User: A lone histidine stands on one of the helices that form the binding site on this target, a histidine kinase from Chloroflexota.

The target sequence is: MPNIDQATFDNLKQMSGEDFINELIDTCLEDAPKLVMELRAALAAQDSDSFRRAAHSLKSNAATFGALGVAELAKELETLGRENRLTDAGNRLTVLDEAVKSACSELRGLKS

The starting nanobody is: EVQLVESGGGLVQAGGSLRLSCVASGILDDLFFMAWYRQPPGNERDWVATIIMGLTKYADSVKGRFTVSRDNAKNTLYLQMNSLEPEDTATYYCWDYNNDIWGQGTLVTVSS

Co-folded model of the target and the binder:
């Protein structure tokens, strides 16, 4: 299963335009790893609000570009932050980090 | 659930300025992919401006006069409209791409 849903990405490309899509991809490639780092920092600090906000941002980012697996993982993390249940995170951040790396690699390949 | 409420419309003389607001509920930091549209009386809804990931794009008819900005702390999207012309008379709507949700609109009337 591809890391980037083709239909979702194609719709973004159509709505944003060919000359804008590359700039959007570059912004996503910069922002997504930063959001993962924010999640790690918030977890270490037991800061549920920062954790929830970073998870929410990553969910929105991922859903927009078609990284639907990343979006689902981020949604789970957002719920943990909302419910102040960070101790239940388990290995989800490790799984998320790998999913983000894979989606970003695929997005990089979609630049024109 | 996301709801969008526009405000700030009114009657203004040509050459004047208005700032429209679009308040999103249920999304604390997700004014990620938003747009402004307008519907002139008796006409179709026209695209005005888009903001994605902080990057902005404008219709040629408003470029240099209108500015989109956002305040994530207040979950508010703004449209600053300067140098208004009678042709800018319309009901203005904000739109959230990810949820496909529209506000109910705010009327701007520009008199000569």
């Amino acid at each position: 299963m591809p890391n980037i849903d083709q239909a979702t990405f194609d719709n973004l490309k159509q709505m944003s335009g060919e000359d804008f899509i590359n700039e959007l991809i570059d912004t996503c490639l910069e922002d997504a790893p930063k959001l993962v780092m924010e999640l790690r920092a918030a977890l270490a600090a037991q800061d549920s609000d920062s954790f929830r906000r970073a998870a929410h941002s990553l969910k929105s980012n991922a859903a927009t570009f078609g990284a639907l697996g990343v979006a689902e993982l981020a949604k789970e993390l957002e719920t943990l932050g909302r419910e102040n249940r960070l101790t239940d995170a388990g290995n989800r951040l490790t799984v998320l980090d790998e999913a983000v790396k894979s989606a970003c690699s695929e997005l990089r390949g979609l630049k024109s | 659930e996301v709801q969008l409420v526009e405000s700030g419309g009114g009657l203004v003389q040509a050459g004047g300025s208005l700032r429209l607001s679009c308040v999103a509920s249920g999304i604390l930091d997700d004014l990620f992919f938003m747009a402004w549209y307008r519907q002139p009386p008796g006409n179709e809804r026209d695209w005005v401006a888009t903001i994605i990931m902080g990057l902005t794009k404008y219709a040629d008819s408003v470029k240099g006069r209108f500015t989109v900005s956002r305040d994530n702390a207040k979950n508010t999207l703004y449209l600053q409209m300067n140098s208004l012309e009678p042709e800018d008379t319309a009901t203005y709507y904000c739109w959230d791409y990810n949820n496909d949700i529209w506000g109910q609109g705010t009327l701007v009337t520009v008199s000569s």

How should I read the comparisons?

Expert: Structures and binding effects alike are computed, and none has been tested by experiment. Each step makes replacements in the binder and is compared with the reference, the best design so far. Numbering runs sequentially along each chain, without an antibody scheme.

User: The binder's M53, in CDR2, lies against target T27, C28 and F65. Estimate whether M53→T improves, impairs or maintains binding.

Expert: It likely impairs binding, so the reference stays. T53 reaches only T27, and binder D30 loses target H56 and S60. In this setting, the shorter side chain probably leaves a nonpolar patch uncovered.

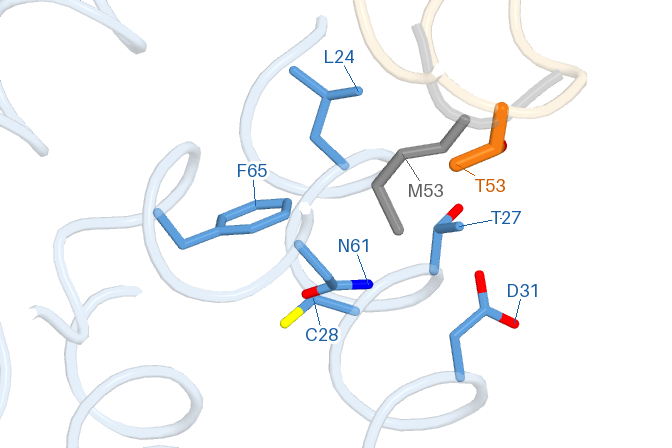
M53→T near target T27, C28 and F65, with the old side chain gray, the new one orange and target residues blue. Each close-up shows one of several predicted models, with close polar atoms joined by dashes; a bond that most other predictions lack is treated as absent in the text.

User: N98, in CDR3, hydrogen-bonds to target T64. Does N98→L push affinity up or down?

Expert: Up, by prediction, and this becomes the reference. L98 rests on target S60 and A63, while binder F33 and Y97 gain contact with M15. Nonpolar packing seems to outweigh the lost hydrogen bond, even though binder D30 lets go of H56 and S60.

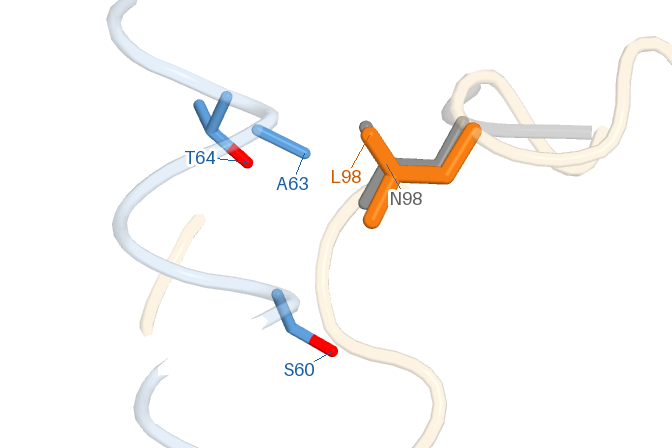
N98→L beside target S60, A63 and T64.

User: F33, in CDR1, touches target L12, M15 and T64, and L98 touches S60 and A63. Does F33→M/L98→N undermine what the reference does well?

Expert: Yes, the predicted loss is large, and neither is kept. M33 holds only L12, and N98 bonds to T64 again. Giving up the leucine plausibly contributes, but the methionine's share is unclear.

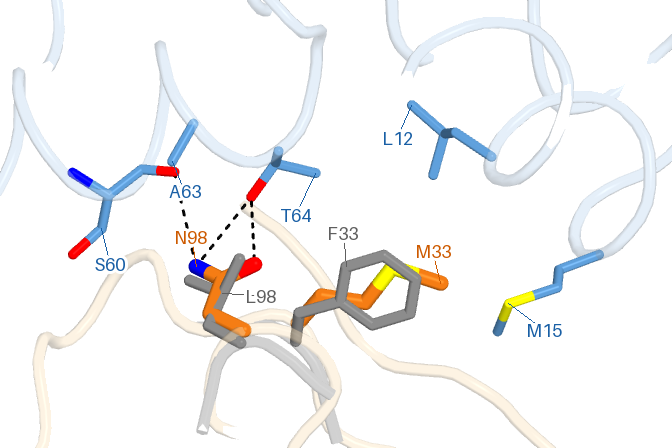
F33→M/L98→N with target L12, M15, S60, A63 and T64.

User: F33 still has those contacts, and I52, in CDR2, touches target L24. Label F33→L/I52→Y as gain, loss or neutral.

Expert: A predicted gain, and the new reference. L33 keeps M15, while Y52 spreads over L24, T27 and F65 and hydrogen-bonds to N61. Binder M53 shifts from C28 and F65 toward D31, T50 meets target F20, and Y97 bonds to the L12 backbone. Tyrosine may suit this mix of nonpolar and polar neighbors, though this step cannot divide the credit.

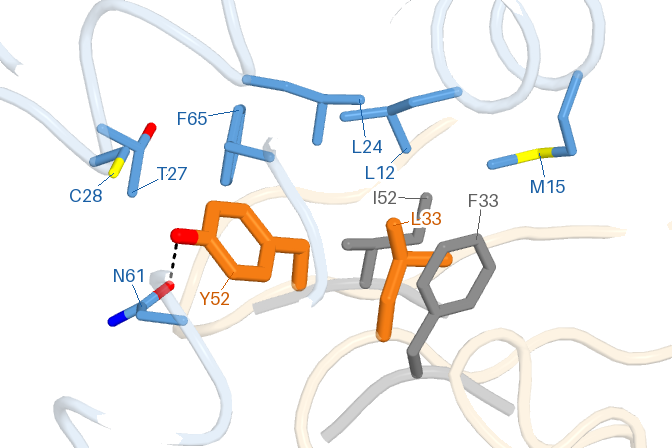
F33→L/I52→Y among target M15, L24, T27, N61 and F65.

User: L55, in CDR2, sits against target F20, E23 and L24. Does L55→H improve affinity?

Expert: No, predicted affinity drops sharply, so leucine stays. H55 moves to T27 and hydrogen-bonds to D31, and binder L33 loses M15. The new bond apparently cannot pay for leaving the greasy F20 and L24 surface.

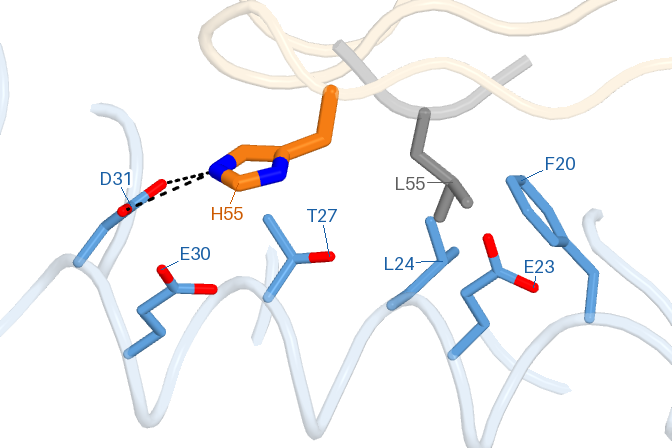
L55→H near target F20, E23, L24, T27 and D31.

User: W95, at the base of CDR3, contacts target M15. What is your estimate for W95→M?

Expert: It likely impairs binding severely and is dropped. M95 still touches M15, but binder L33 loses M15 and Y97 loses T64. The broad ring may brace its neighbors in a way a flexible chain cannot.

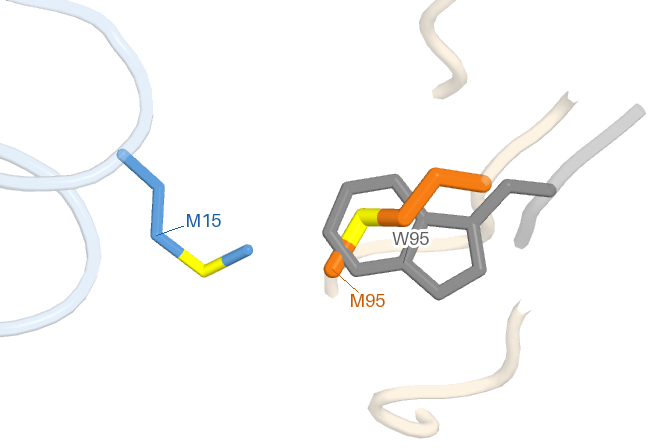
W95→M next to target M15.

User: Y97, in CDR3, lies on target L12, M15 and T64 and hydrogen-bonds to the L12 backbone. Which way does Y97→M move affinity?

Expert: Far down in the prediction, so the reference stands. No reliable binding pose emerges, which leaves no new contacts to read. Methionine lacks both the ring and the hydroxyl, and either could matter.

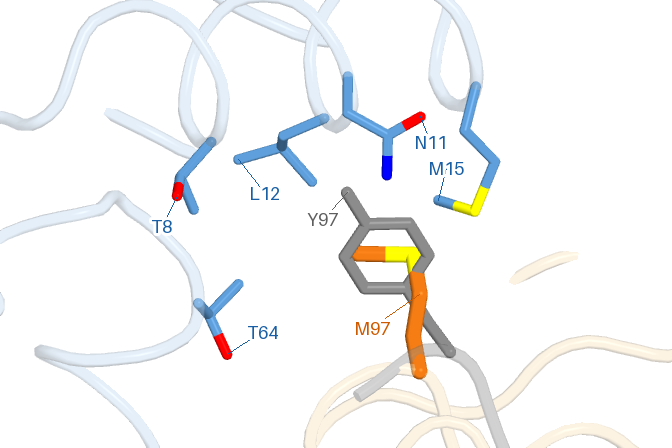
Y97→M with target L12, M15 and T64.

User: F32, in CDR1, leans on target S60 and N61. Does F32→N undermine the reference?

Expert: No, it is predicted to build on it, and becomes the reference. N32 only grazes S60, but binder L33 gains L24 and Y52 gains C28. Removing a bulky ring from a polar spot may let the neighbors settle closer.

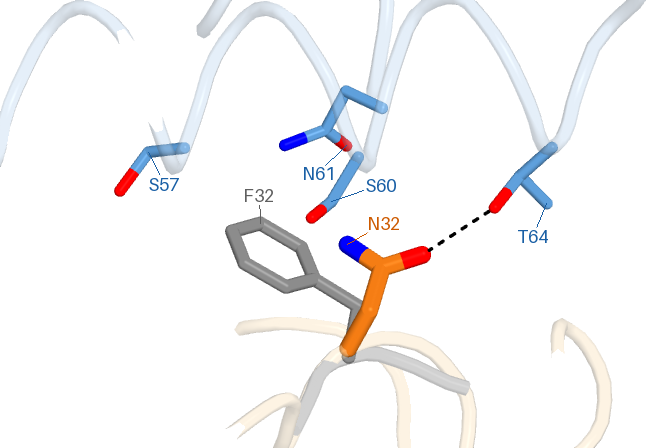
F32→N beside target S60 and N61.

User: N32 has that light touch on S60, and L55 covers target F20, E23 and L24. Is N32→S/L55→K a gain, a loss or neutral?

Expert: A large predicted loss, and both are discarded. S32 has no stable partner, K55 retains only F20, and the contacts just gained by binder L33 and Y52 vanish. A charge may fit poorly on this nonpolar patch, but the serine could share the blame.

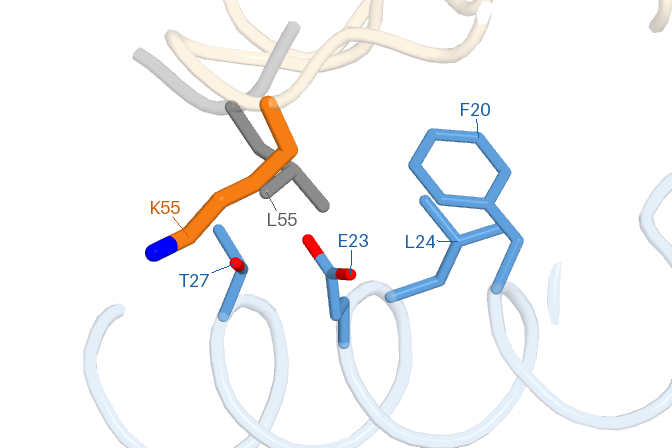
L55→K near target F20, E23 and L24.

User: D30, in CDR1, has no consistent contact, while Y97 holds target L12, M15 and T64. Is affinity better with D30→L/Y97→I?

Expert: No, predicted affinity falls steeply, and the reference is unchanged. The binder cannot be placed with confidence. That echoes the earlier removal of Y97, though the effect of D30→L is not isolated.

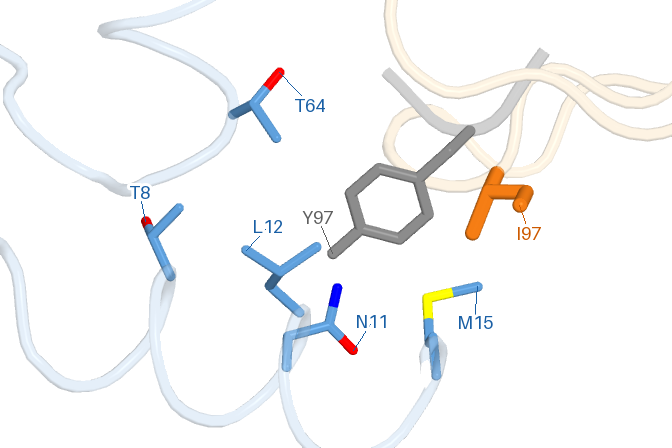
Y97→I with target L12, M15 and T64.

User: L33 touches target M15 and L24, and Y97 sits as before. Estimate the effect of L33→F/Y97→E.

Expert: It likely impairs binding greatly, so neither carries forward. Again the pose is uncertain. Glutamate would put a charge against nonpolar L12 and M15, a plausible cost, but the phenylalanine may add to it.

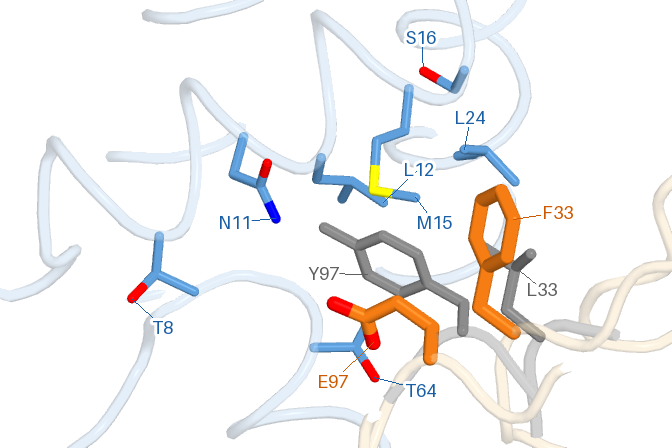
L33→F/Y97→E among target L12, M15, L24 and T64.

User: Y52 covers target L24, T27, C28 and F65 and bonds to N61. Does Y52→I send affinity up or down?

Expert: Down, by a wide predicted margin, so tyrosine stays. In a shifted pose, I52 touches L12, S16 and L24, while binder T50 loses F20 and M53 loses D31. This isolates position 52 and suggests that the tyrosine's reach and hydroxyl help set the binder's orientation.

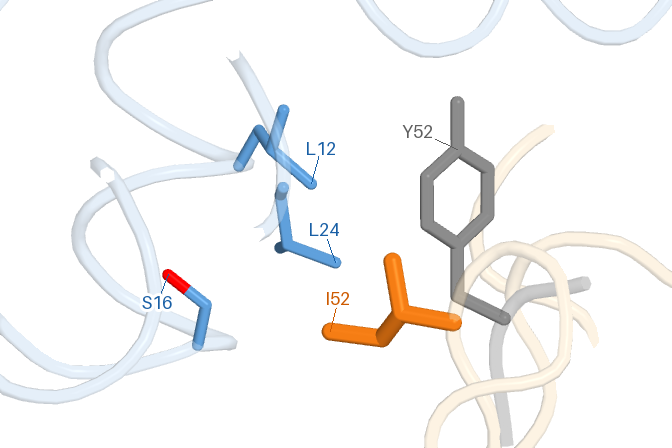
Y52→I near target L12, S16 and L24, with the old binder laid onto the new pose.

User: L55 remains on target F20, E23 and L24. Does L55→I undermine that fit?

Expert: Yes, predicted binding weakens, and leucine is retained. I55 touches the same residues, so its own contacts do not explain the result. Binder Y52 loses C28, hinting that branching nearer the backbone nudges the loop.

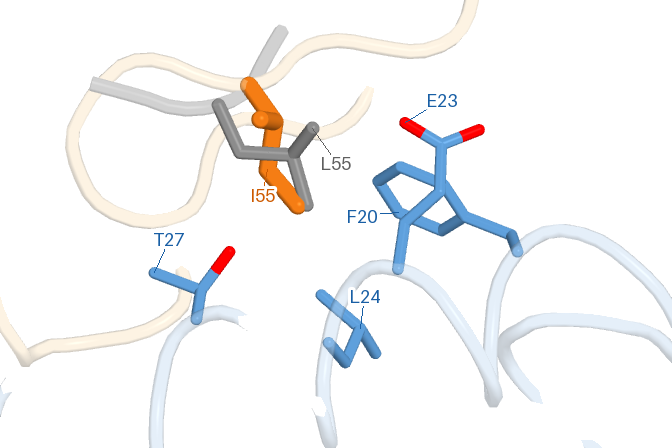
L55→I against target F20, E23 and L24.

User: L33 still rests on target M15 and L24. How would you label L33→F alone?

Expert: A predicted loss, so the reference holds. F33 keeps L24 and reaches L12 and S16, but gives up M15. Leucine's smaller shape probably fits better beside that methionine.

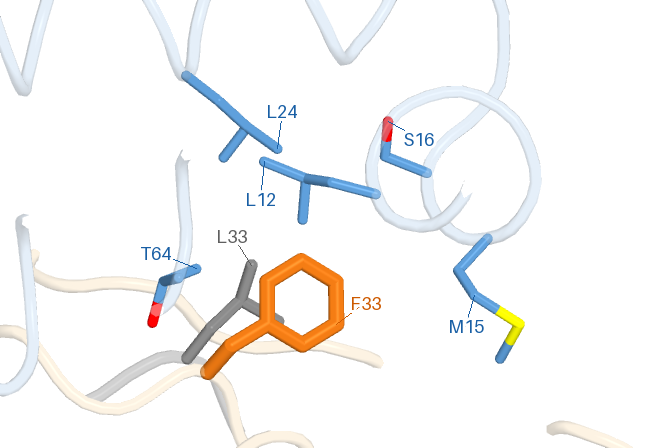
L33→F among target L12, M15, S16 and L24.

User: Y52 spans target L24, T27, C28, N61 and F65, and L98 lies on S60 and A63. Does Y52→N/L98→T raise affinity?

Expert: No, it drops heavily in the prediction, and both are rejected. No trustworthy pose is found. Each replacement is smaller and more polar than the residue it displaces, so lost packing at either position could be responsible.

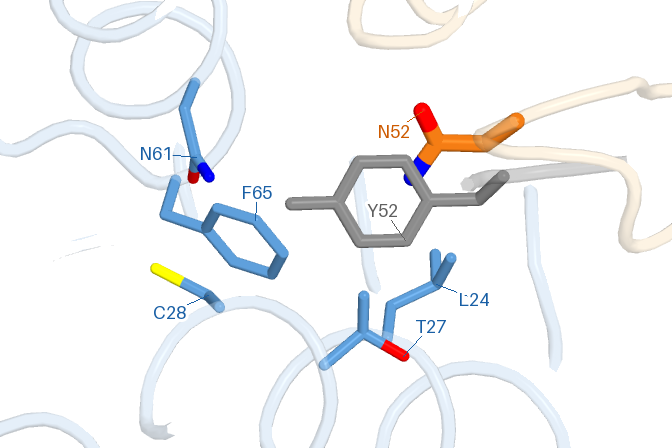
Y52→N with target L24, T27, C28, N61 and F65.

User: Y97 bonds to the target's L12 backbone and contacts L12, M15 and T64. Would Y97→F improve, impair or maintain binding?

Expert: It likely impairs binding, though less than the other replacements here, and tyrosine stays. F97 touches N11, L12 and T64, but loses M15 and the backbone bond. The ring seems enough to preserve a pose, with the hydroxyl refining its placement.

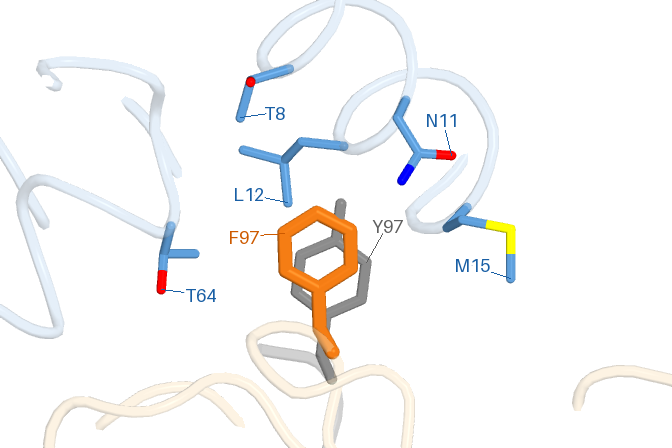
Y97→F beside target N11, L12, M15 and T64.

User: D29, in CDR1, just brushes target H56, and M53 lies on T27 and D31. Does D29→P/M53→S push affinity up or down?

Expert: Up, by prediction, making this the reference. P29 still only brushes H56, while S53 hydrogen-bonds to D31. With binder Y52 now covering C28 and F65, position 53 may be free to turn small and polar. Proline might also stiffen CDR1, and the two effects cannot be separated.

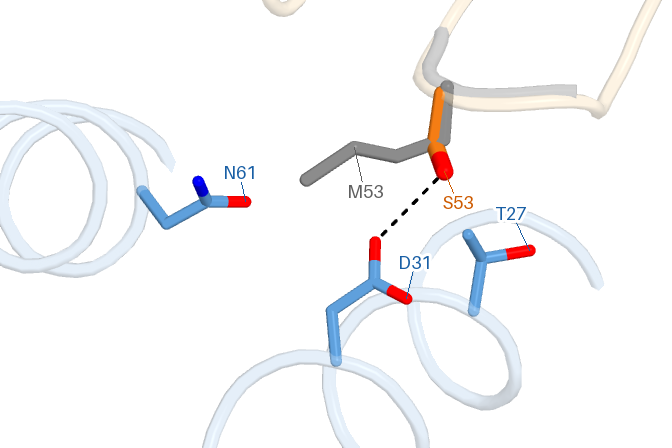
M53→S near target T27 and D31.

User: Which design is best overall?

Expert: That latest reference, which is predicted to bind far better than the start, with a confidently modeled interface. It carries D29→P/F32→N/F33→L/I52→Y/M53→S/N98→L.

Its sequence is: EVQLVESGGGLVQAGGSLRLSCVASGILPDLNLMAWYRQPPGNERDWVATIYSGLTKYADSVKGRFTVSRDNAKNTLYLQMNSLEPEDTATYYCWDYLNDIWGQGTLVTVSS

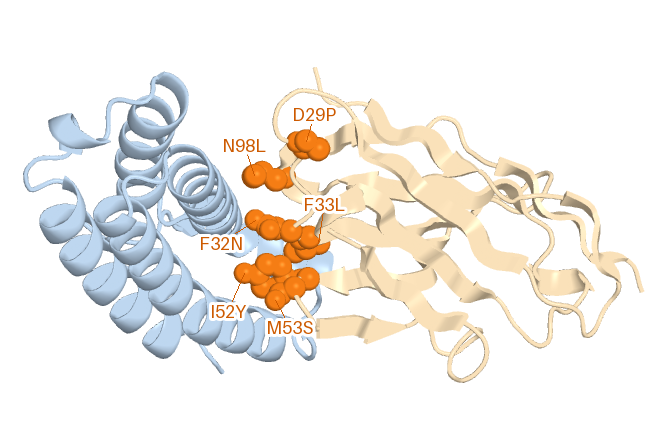
The final complex, with the target pale blue, the binder pale orange and side chains that differ from the start as orange spheres.

User: What does this target want from a binder?

Expert: The predictions favor tyrosines that both pack and hydrogen-bond. Binder Y52 covers target L24, T27, C28 and F65 and bonds to N61, while Y97 covers L12, M15 and T64 and bonds to the L12 backbone.

Around them, the models prefer tryptophan at binder position 95 against M15, and leucines at 33 on M15 and L24, at 55 on F20, E23 and L24, and at 98 on S60 and A63. Asparagine does better than phenylalanine at 32. Serine at 53 can bond to target D31, though it appears only together with P29. At the edge, binder L28 and D30 meet target H56 and S60.

The predictions argue against replacing either tyrosine or the tryptophan, restoring the rings at 32 or 33, and putting polar side chains, or even isoleucine, at 55.